# Mutating a helical minibinder against MraZ

The target is the transcriptional regulator MraZ from Finegoldia magna. The binding site combines a hydrophobic surface, built from helices, strands and adjoining loops, with several lysines and other polar residues.

Target sequence: MFINEYFHNIDSKGRVIMPSKFRDEIGEEFYITKGMDECLFVYPVSAFIQMTEKLNKLSLTRRQARAFSRVFFSGASNQEIDKQGRFLIPQSLRSYADIKKEVAIIGVSNRIEIWDKEKWEQYSNDSSLNYDDLADGLNDLDL

Starting binder, 65 residues: MSPEQVALNIITKYIFGTDAAERAGDYAAAEEMRAIMQDFVDTGDADRAQREQERWEREFREKHQ

A model of the two together, with the target as the first chain:
């Protein structure tokens, strides 16, 4: 289970430290994908495989299967932690998430999220302004 | 939001929604989310898919209080 928030700088090659608390559970190898809200999602390999199995439950023509693979997998990247505990965020994913110099690395139970730090701070401020909406959603047992 | 990003959100909600439903043992809800996603595959109607996913998510939350 991934929890807590960590903040690190991204280096000139696009590498960032994987928080030591996340390294054992994420594994030596993992997937980075485009996430909702223009952030990045990071999954253990096993979780990523389970996600692809749910896509296989859909009835797709070969043309549709190629189209969906391009949408879901086009930004997906298999990465690993180097000897200094760093991993690469590819340029295409940095562009998608508008990552500048600092990143927020967020534990969200079964996945890790990577955000541009300023965007994460703005998101956190907006979430405080939307507390009444969140409280209404919790009364409805939001996911 | 670009059409690609909208599609990605719909796919992501399908994956997480069916996973949550299966973990809750609510296989009827998992099948309903699959059917919503299948309709999006068949028609390309992103607006309807998003509305149906929002309804599904609200109902799932209420059911599993």
């Amino acid at each position: 289970m991934f929890i807590n928030e960590y903040f690190h700088n991204i280096d000139s090659k696009g590498r960032v430290i994987m928080p030591s608390k996340f390294r054992d559970e994420i594994g030596e190898e993992f997937y980075i994908t485009k996430g909702m809200d223009e952030c990045l999602f990071v999954y253990p390999v096993s979780a990523f495989i389970q996600m692809t199995e749910k896509l296989n439950k859909l009835s797709l023509t070969r043309r549709q299967a190629r189209a969906f693979s391009r949408v879901f997998f086009s930004g997906a990247s298999n990465q690993e932690i180097d000897k200094q505990g760093r991993f690469l965020i590819p340029q295409s994913l940095r562009s998608y998430a508008d990552i500048k110099k600092e990143v927020a690395i967020i534990g969200v139970s079964n996945r890790i999220e990577i955000w541009d730090k300023e965007k994460w701070e703005q998101y956190s401020n907006d979430s405080s302004l939307n507390y009444d909406d969140l409280a209404d959603g919790l009364n409805d047992l939001d996911l | 939001m670009s059409p690609e990003q909208v599609a990605l959100n719909i796919i992501t909600k399908y994956i997480f929604g069916t996973d949550a439903a299966e973990r809750a043992g609510d296989y009827a809800a998992a099948e309903e989310m699959r059917a919503i996603m299948q309709d999006f595959v068949d028609t390309g109607d992103a607006d309807r898919a998003q509305r149906e996913q929002e309804r599904w998510e609200r109902e799932f939350r209420e059911k599993h209080q």

All structures and outcomes here are computed rather than measured, and real binding may differ.

The binder's first helix lies against target residues that include Met36, Phe41, Met51, Leu55, Val71 and Phe72, and brings acidic side chains up to Lys54 and Lys57. Its second helix meets the target from Lys57 to Leu60, and at Gln64 and Phe68. Each mutant is made from, and compared with, the best design so far, which we call the template.

## 1. L8F

L8F gives essentially no change in predicted binding. Leu8, on the binder's first helix, sits against target Lys34, Val71 and Phe72, and phenylalanine keeps the same partners. The ring apparently fits without adding much, so the template keeps leucine.

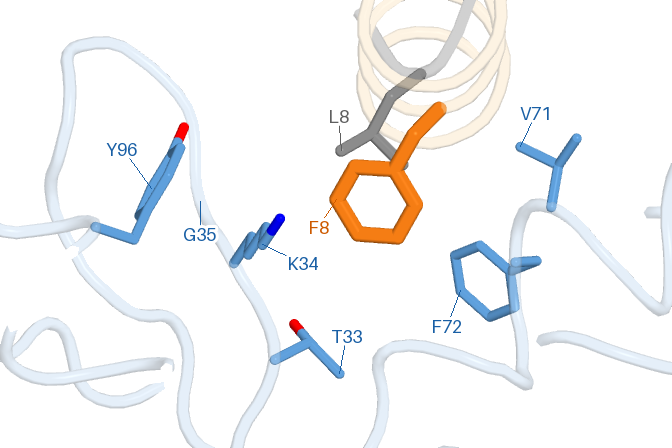
L8F, with the old side chain in gray, the new one in orange and target residues, including Lys34, Val71 and Phe72, in blue. Dashes in these pictures mark polar contacts in a single prediction; only those that persist from model to model count as bonds in the text.

## 2. Q38F

Given Q38F, we would expect greatly diminished binding. Gln38, on the binder's second helix, rests on target Ser59 and hydrogen bonds to its backbone. Phenylalanine cannot make that bond, which may explain the loss, but the mutant cannot be placed reliably on the target, so we have no new contacts to inspect. Gln38 stays.

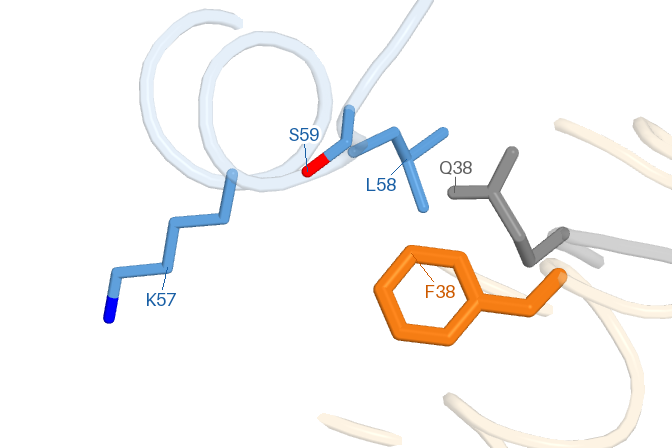
Q38F beside target Lys57, Leu58 and Ser59.

## 3. T18D

For T18D, the predicted effect on binding is favorable. Thr18, on the binder's first helix, only grazes target Lys54. Aspartate lies against that lysine and forms salt bridges with both it and Lys57, so the gain probably comes from matching a positive patch with a negative charge. This mutant becomes the template.

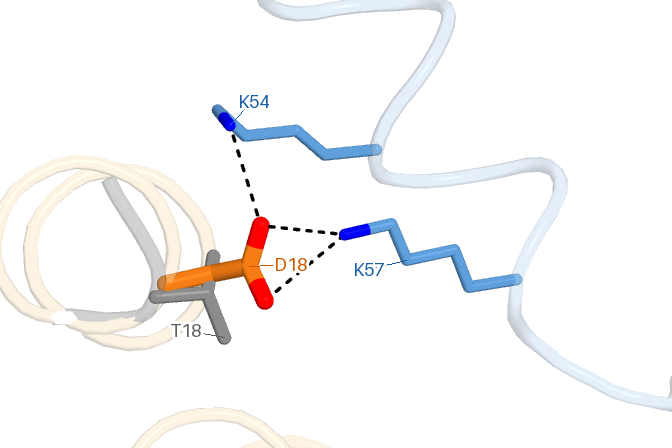
T18D with target Lys54 and Lys57.

## 4. T12W

T12W yields a much tighter binder in the prediction. In the template, Thr12 on the first helix contacts just Met36 of the target. Tryptophan keeps that contact and reaches target Thr33, Gly35, Phe41, Tyr43, Met51 and Phe72, while hydrogen bonding to the backbone of Lys34.

The indole seems to fill a largely hydrophobic pocket that threonine is too small to occupy, and its NH is well suited to a backbone partner. Nearby, binder Leu8 picks up target Tyr96. We carry T12W forward along with T18D.

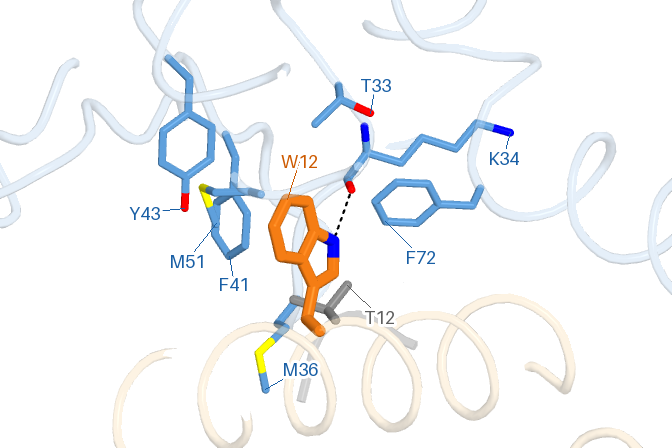
T12W among target Thr33, Lys34, Met36, Phe41, Tyr43, Met51 and Phe72.

## 5. V41A

Carrying V41A, the binder is predicted to bind about as well as the template. Val41, on its second helix, touches target Leu60 and Gln64. Alanine gives up that packing but keeps the main-chain hydrogen bond to Gln64, and both it and binder Met37 now meet target Phe68. The changes may roughly cancel, and we keep valine.

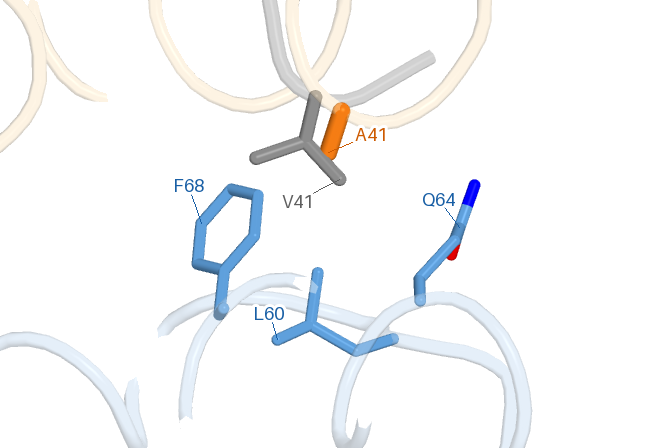
V41A near target Leu60, Gln64 and Phe68.

## 6. R34L

With R34L, the computed affinity falls sharply. Arg34, on the binder's second helix, lies along target Lys57, whereas leucine only brushes Leu58, Leu60, Gln64 and Phe68. The whole binder shifts: although it finds some new contacts, its Leu8 leaves target Phe72 and its Trp12 leaves Thr33. The long, polar arginine may help set the binder's position, though its contact with Lys57 hardly explains so large an effect. Arg34 is retained.

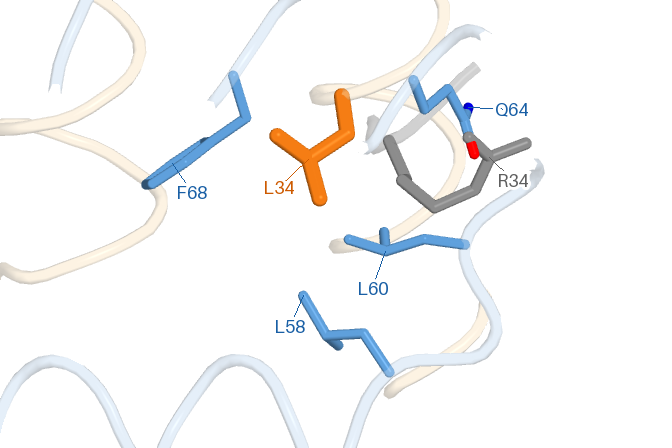
R34L, with the old binder laid onto the new pose, near target Leu58, Leu60, Gln64 and Phe68.

## 7. D19T

D19T makes for a far worse predicted binder. Asp19, on the binder's first helix, forms a salt bridge with target Lys54. The mutant docks differently, with Thr19 against target Met36 and hydrogen bonded to Asp37. This suggests that the charge pair helps hold the helix in register, and the template keeps Asp19.

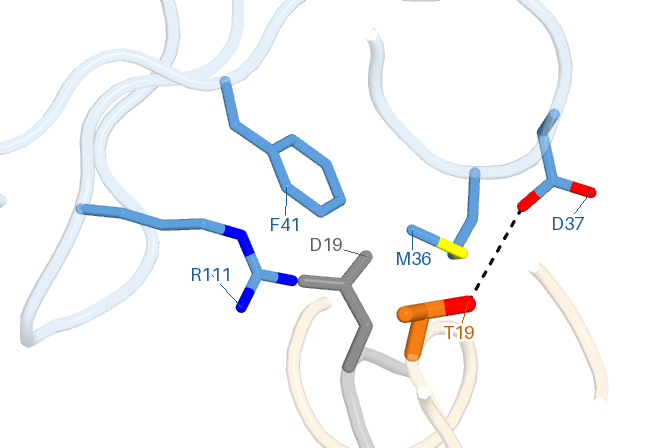
D19T, with the old binder superimposed on the new pose, near target Met36, Asp37, Phe41 and Arg111.

## 8. Y14D

Given Y14D, binding is expected to be much weaker. Tyr14, on the binder's first helix, lies against target Lys54, Leu55 and Leu58 and hydrogen bonds to the Lys54 backbone. No dependable bound arrangement emerges for the mutant. Presumably a short, charged side chain is a poor substitute for a ring beside these leucines, even with lysines nearby. The mutation is dropped.

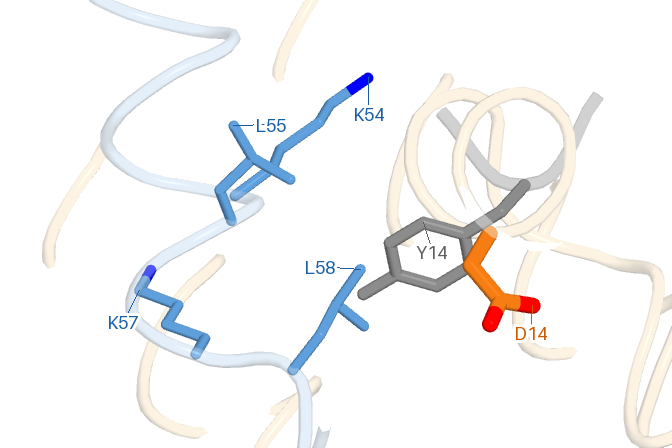
Y14D with target Lys54, Leu55, Lys57 and Leu58.

## 9. N9S

For N9S, the prediction is neutral. Asn9, on the binder's first helix, leans on target Met36, which the shorter serine scarcely reaches. That contact seems to contribute little, and the template is unchanged.

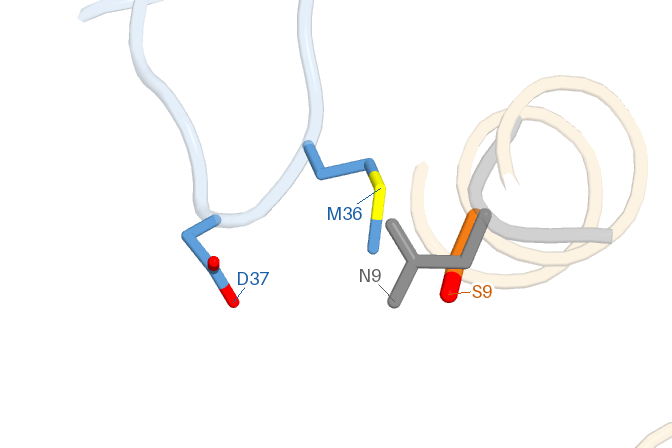
N9S beside target Met36 and Asp37.

## 10. Y14W

Y14W yields a binder modelled as roughly equivalent to the template. Tryptophan loses the tyrosine's hydrogen bond to the target backbone but still covers Lys54, Leu55 and Leu58, and extends to Phe68. Either aromatic packing matters more here than the hydrogen bond, or the added contact makes up for it. Tyr14 stays.

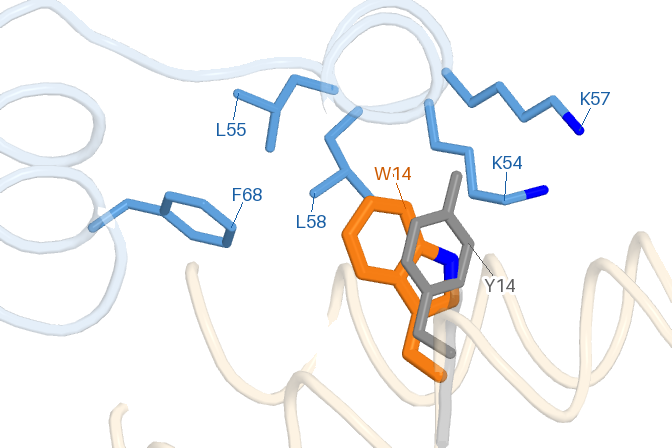
Y14W against target Lys54, Leu55, Lys57, Leu58 and Phe68.

## 11. I15L

Carrying I15L, the binder is expected to bind much like the template. Ile15, on its first helix, nestles against target Met51, Leu55 and Phe72. Leucine preserves these contacts and adds Lys54. This hydrophobic patch appears to accept either branching pattern, and we keep isoleucine.

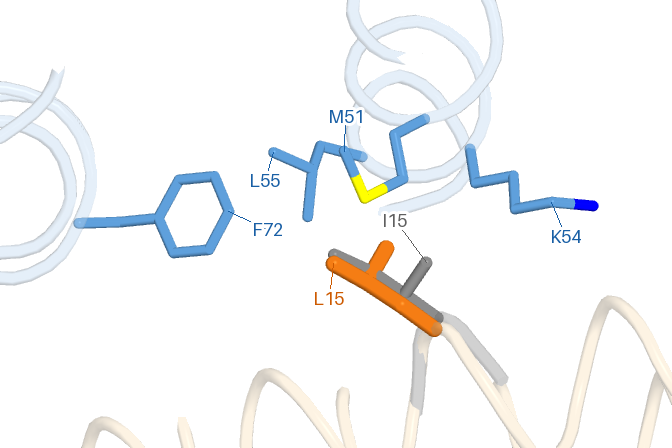
I15L with target Met51, Lys54, Leu55 and Phe72.

## 12. I11A

With I11A, the predicted affinity stays about where it was. In the template, Ile11 on the first helix contacts target Phe68 and Phe72, and alanine still touches both rings. Binder Met37 also gains contact with Phe68, perhaps offsetting the lost bulk. The mutation is not carried forward.

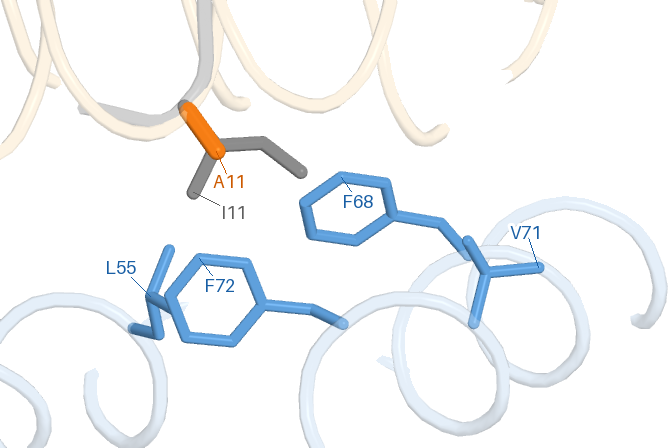
I11A among target Leu55, Phe68, Val71 and Phe72.

## 13. E4D

E4D brings no appreciable change in computed binding. Glu4, near the start of the binder's first helix, forms a salt bridge with target Lys34 and touches Tyr96. The shorter aspartate loses both and meets Val71 instead, while binder Gln5 takes up packing against Tyr96. This salt bridge therefore looks dispensable, but with nothing gained, Glu4 remains.

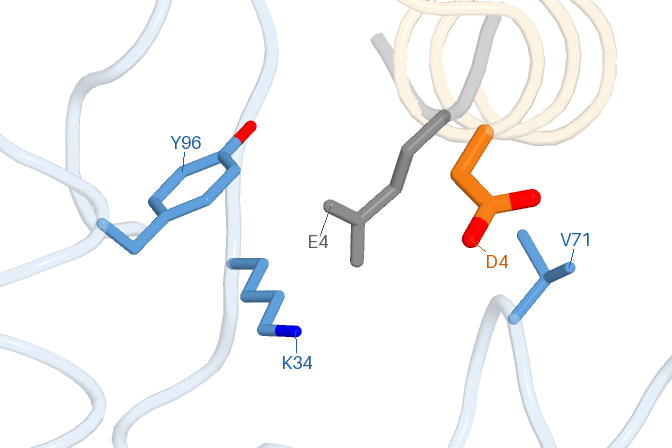
E4D near target Lys34, Val71 and Tyr96.

## 14. L8Q

Given L8Q, we would expect a large loss of binding. Binder Leu8 contacts target Lys34, Val71, Phe72 and Tyr96 in the template. Glutamine keeps Lys34 and Val71, and even hydrogen bonds to the Val71 backbone, but loses the aromatic partners. Binder Trp12 and Phe16 also lose contact with target Gly35 and Met36, respectively. Since phenylalanine is tolerated here in the starting design, the likely requirement is a hydrophobic side chain. We keep Leu8.

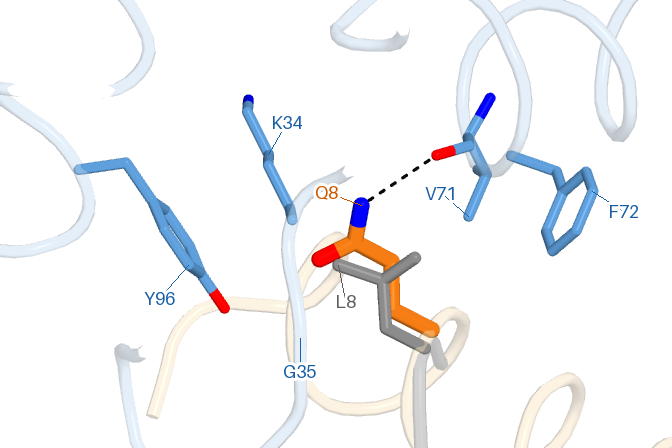
L8Q with target Lys34, Gly35, Val71, Phe72 and Tyr96.

## 15. Y14V

For Y14V, the predicted effect is unfavorable. Valine makes no consistent contact with the target, so the tyrosine's hydrogen bond and its packing against Lys54, Leu55 and Leu58 disappear. Binder Asp18 also loses its salt bridge to target Lys57. Taken with the aspartate and tryptophan mutants, this suggests that position 14 needs the reach of a large ring, and that a small nonpolar residue costs less than a small charged one. Tyr14 is retained.

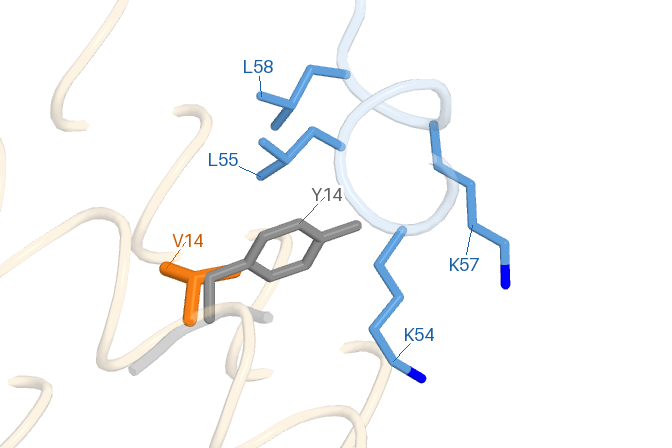
Y14V beside target Lys54, Leu55, Lys57 and Leu58.

## 16. N9D

N9D yields a binder predicted to be on a par with the template. Like serine, aspartate at binder position 9 only skims target Met36, where asparagine makes fuller contact. Neither the lighter contact nor the added charge seems to matter much, and Asn9 stays.

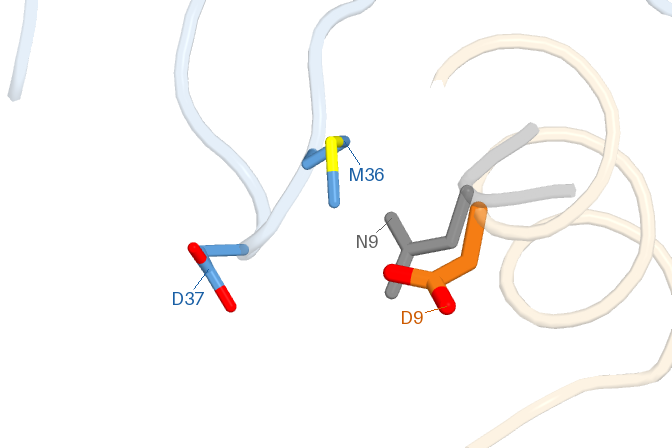
N9D next to target Met36 and Asp37.

## The resulting design and what MraZ wants from a binder

The best design is T18D/T12W, which has a confidently modelled interface and is predicted to bind far better than the starting binder.

Final sequence: MSPEQVALNIIWKYIFGDDAAERAGDYAAAEEMRAIMQDFVDTGDADRAQREQERWEREFREKHQ

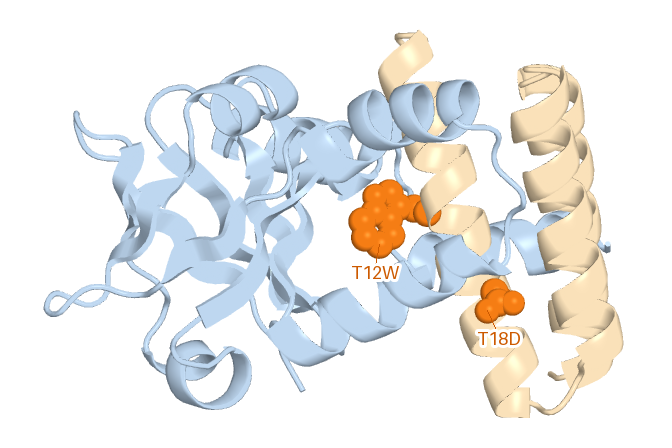
The final complex, with the target in pale blue, the binder in pale orange and the side chains changed by T18D/T12W as orange spheres.

The predictions favor a hydrophobic face on the binder's first helix, centered on Trp12 in the pocket lined by target Met36, Phe41, Tyr43, Met51 and Phe72. Around it, they favor leucine or phenylalanine at binder position 8, tyrosine or tryptophan at 14, and either isoleucine or leucine at 15. Further along, binder Asp18 and Asp19 supply negative charge to the patch formed by target Lys54 and Lys57.

On the second helix, the predictions favor keeping Arg34, and Gln38 with its hydrogen bond to the backbone of target Ser59, although each is tested by only one replacement. Binder positions 4, 9, 11 and 41 tolerate the substitutions tried without clear benefit.

The changes to avoid, as far as the predictions go, are a polar residue at binder position 8, a short side chain at 14, loss of the acid at 19, and hydrophobic replacements at 34 and 38.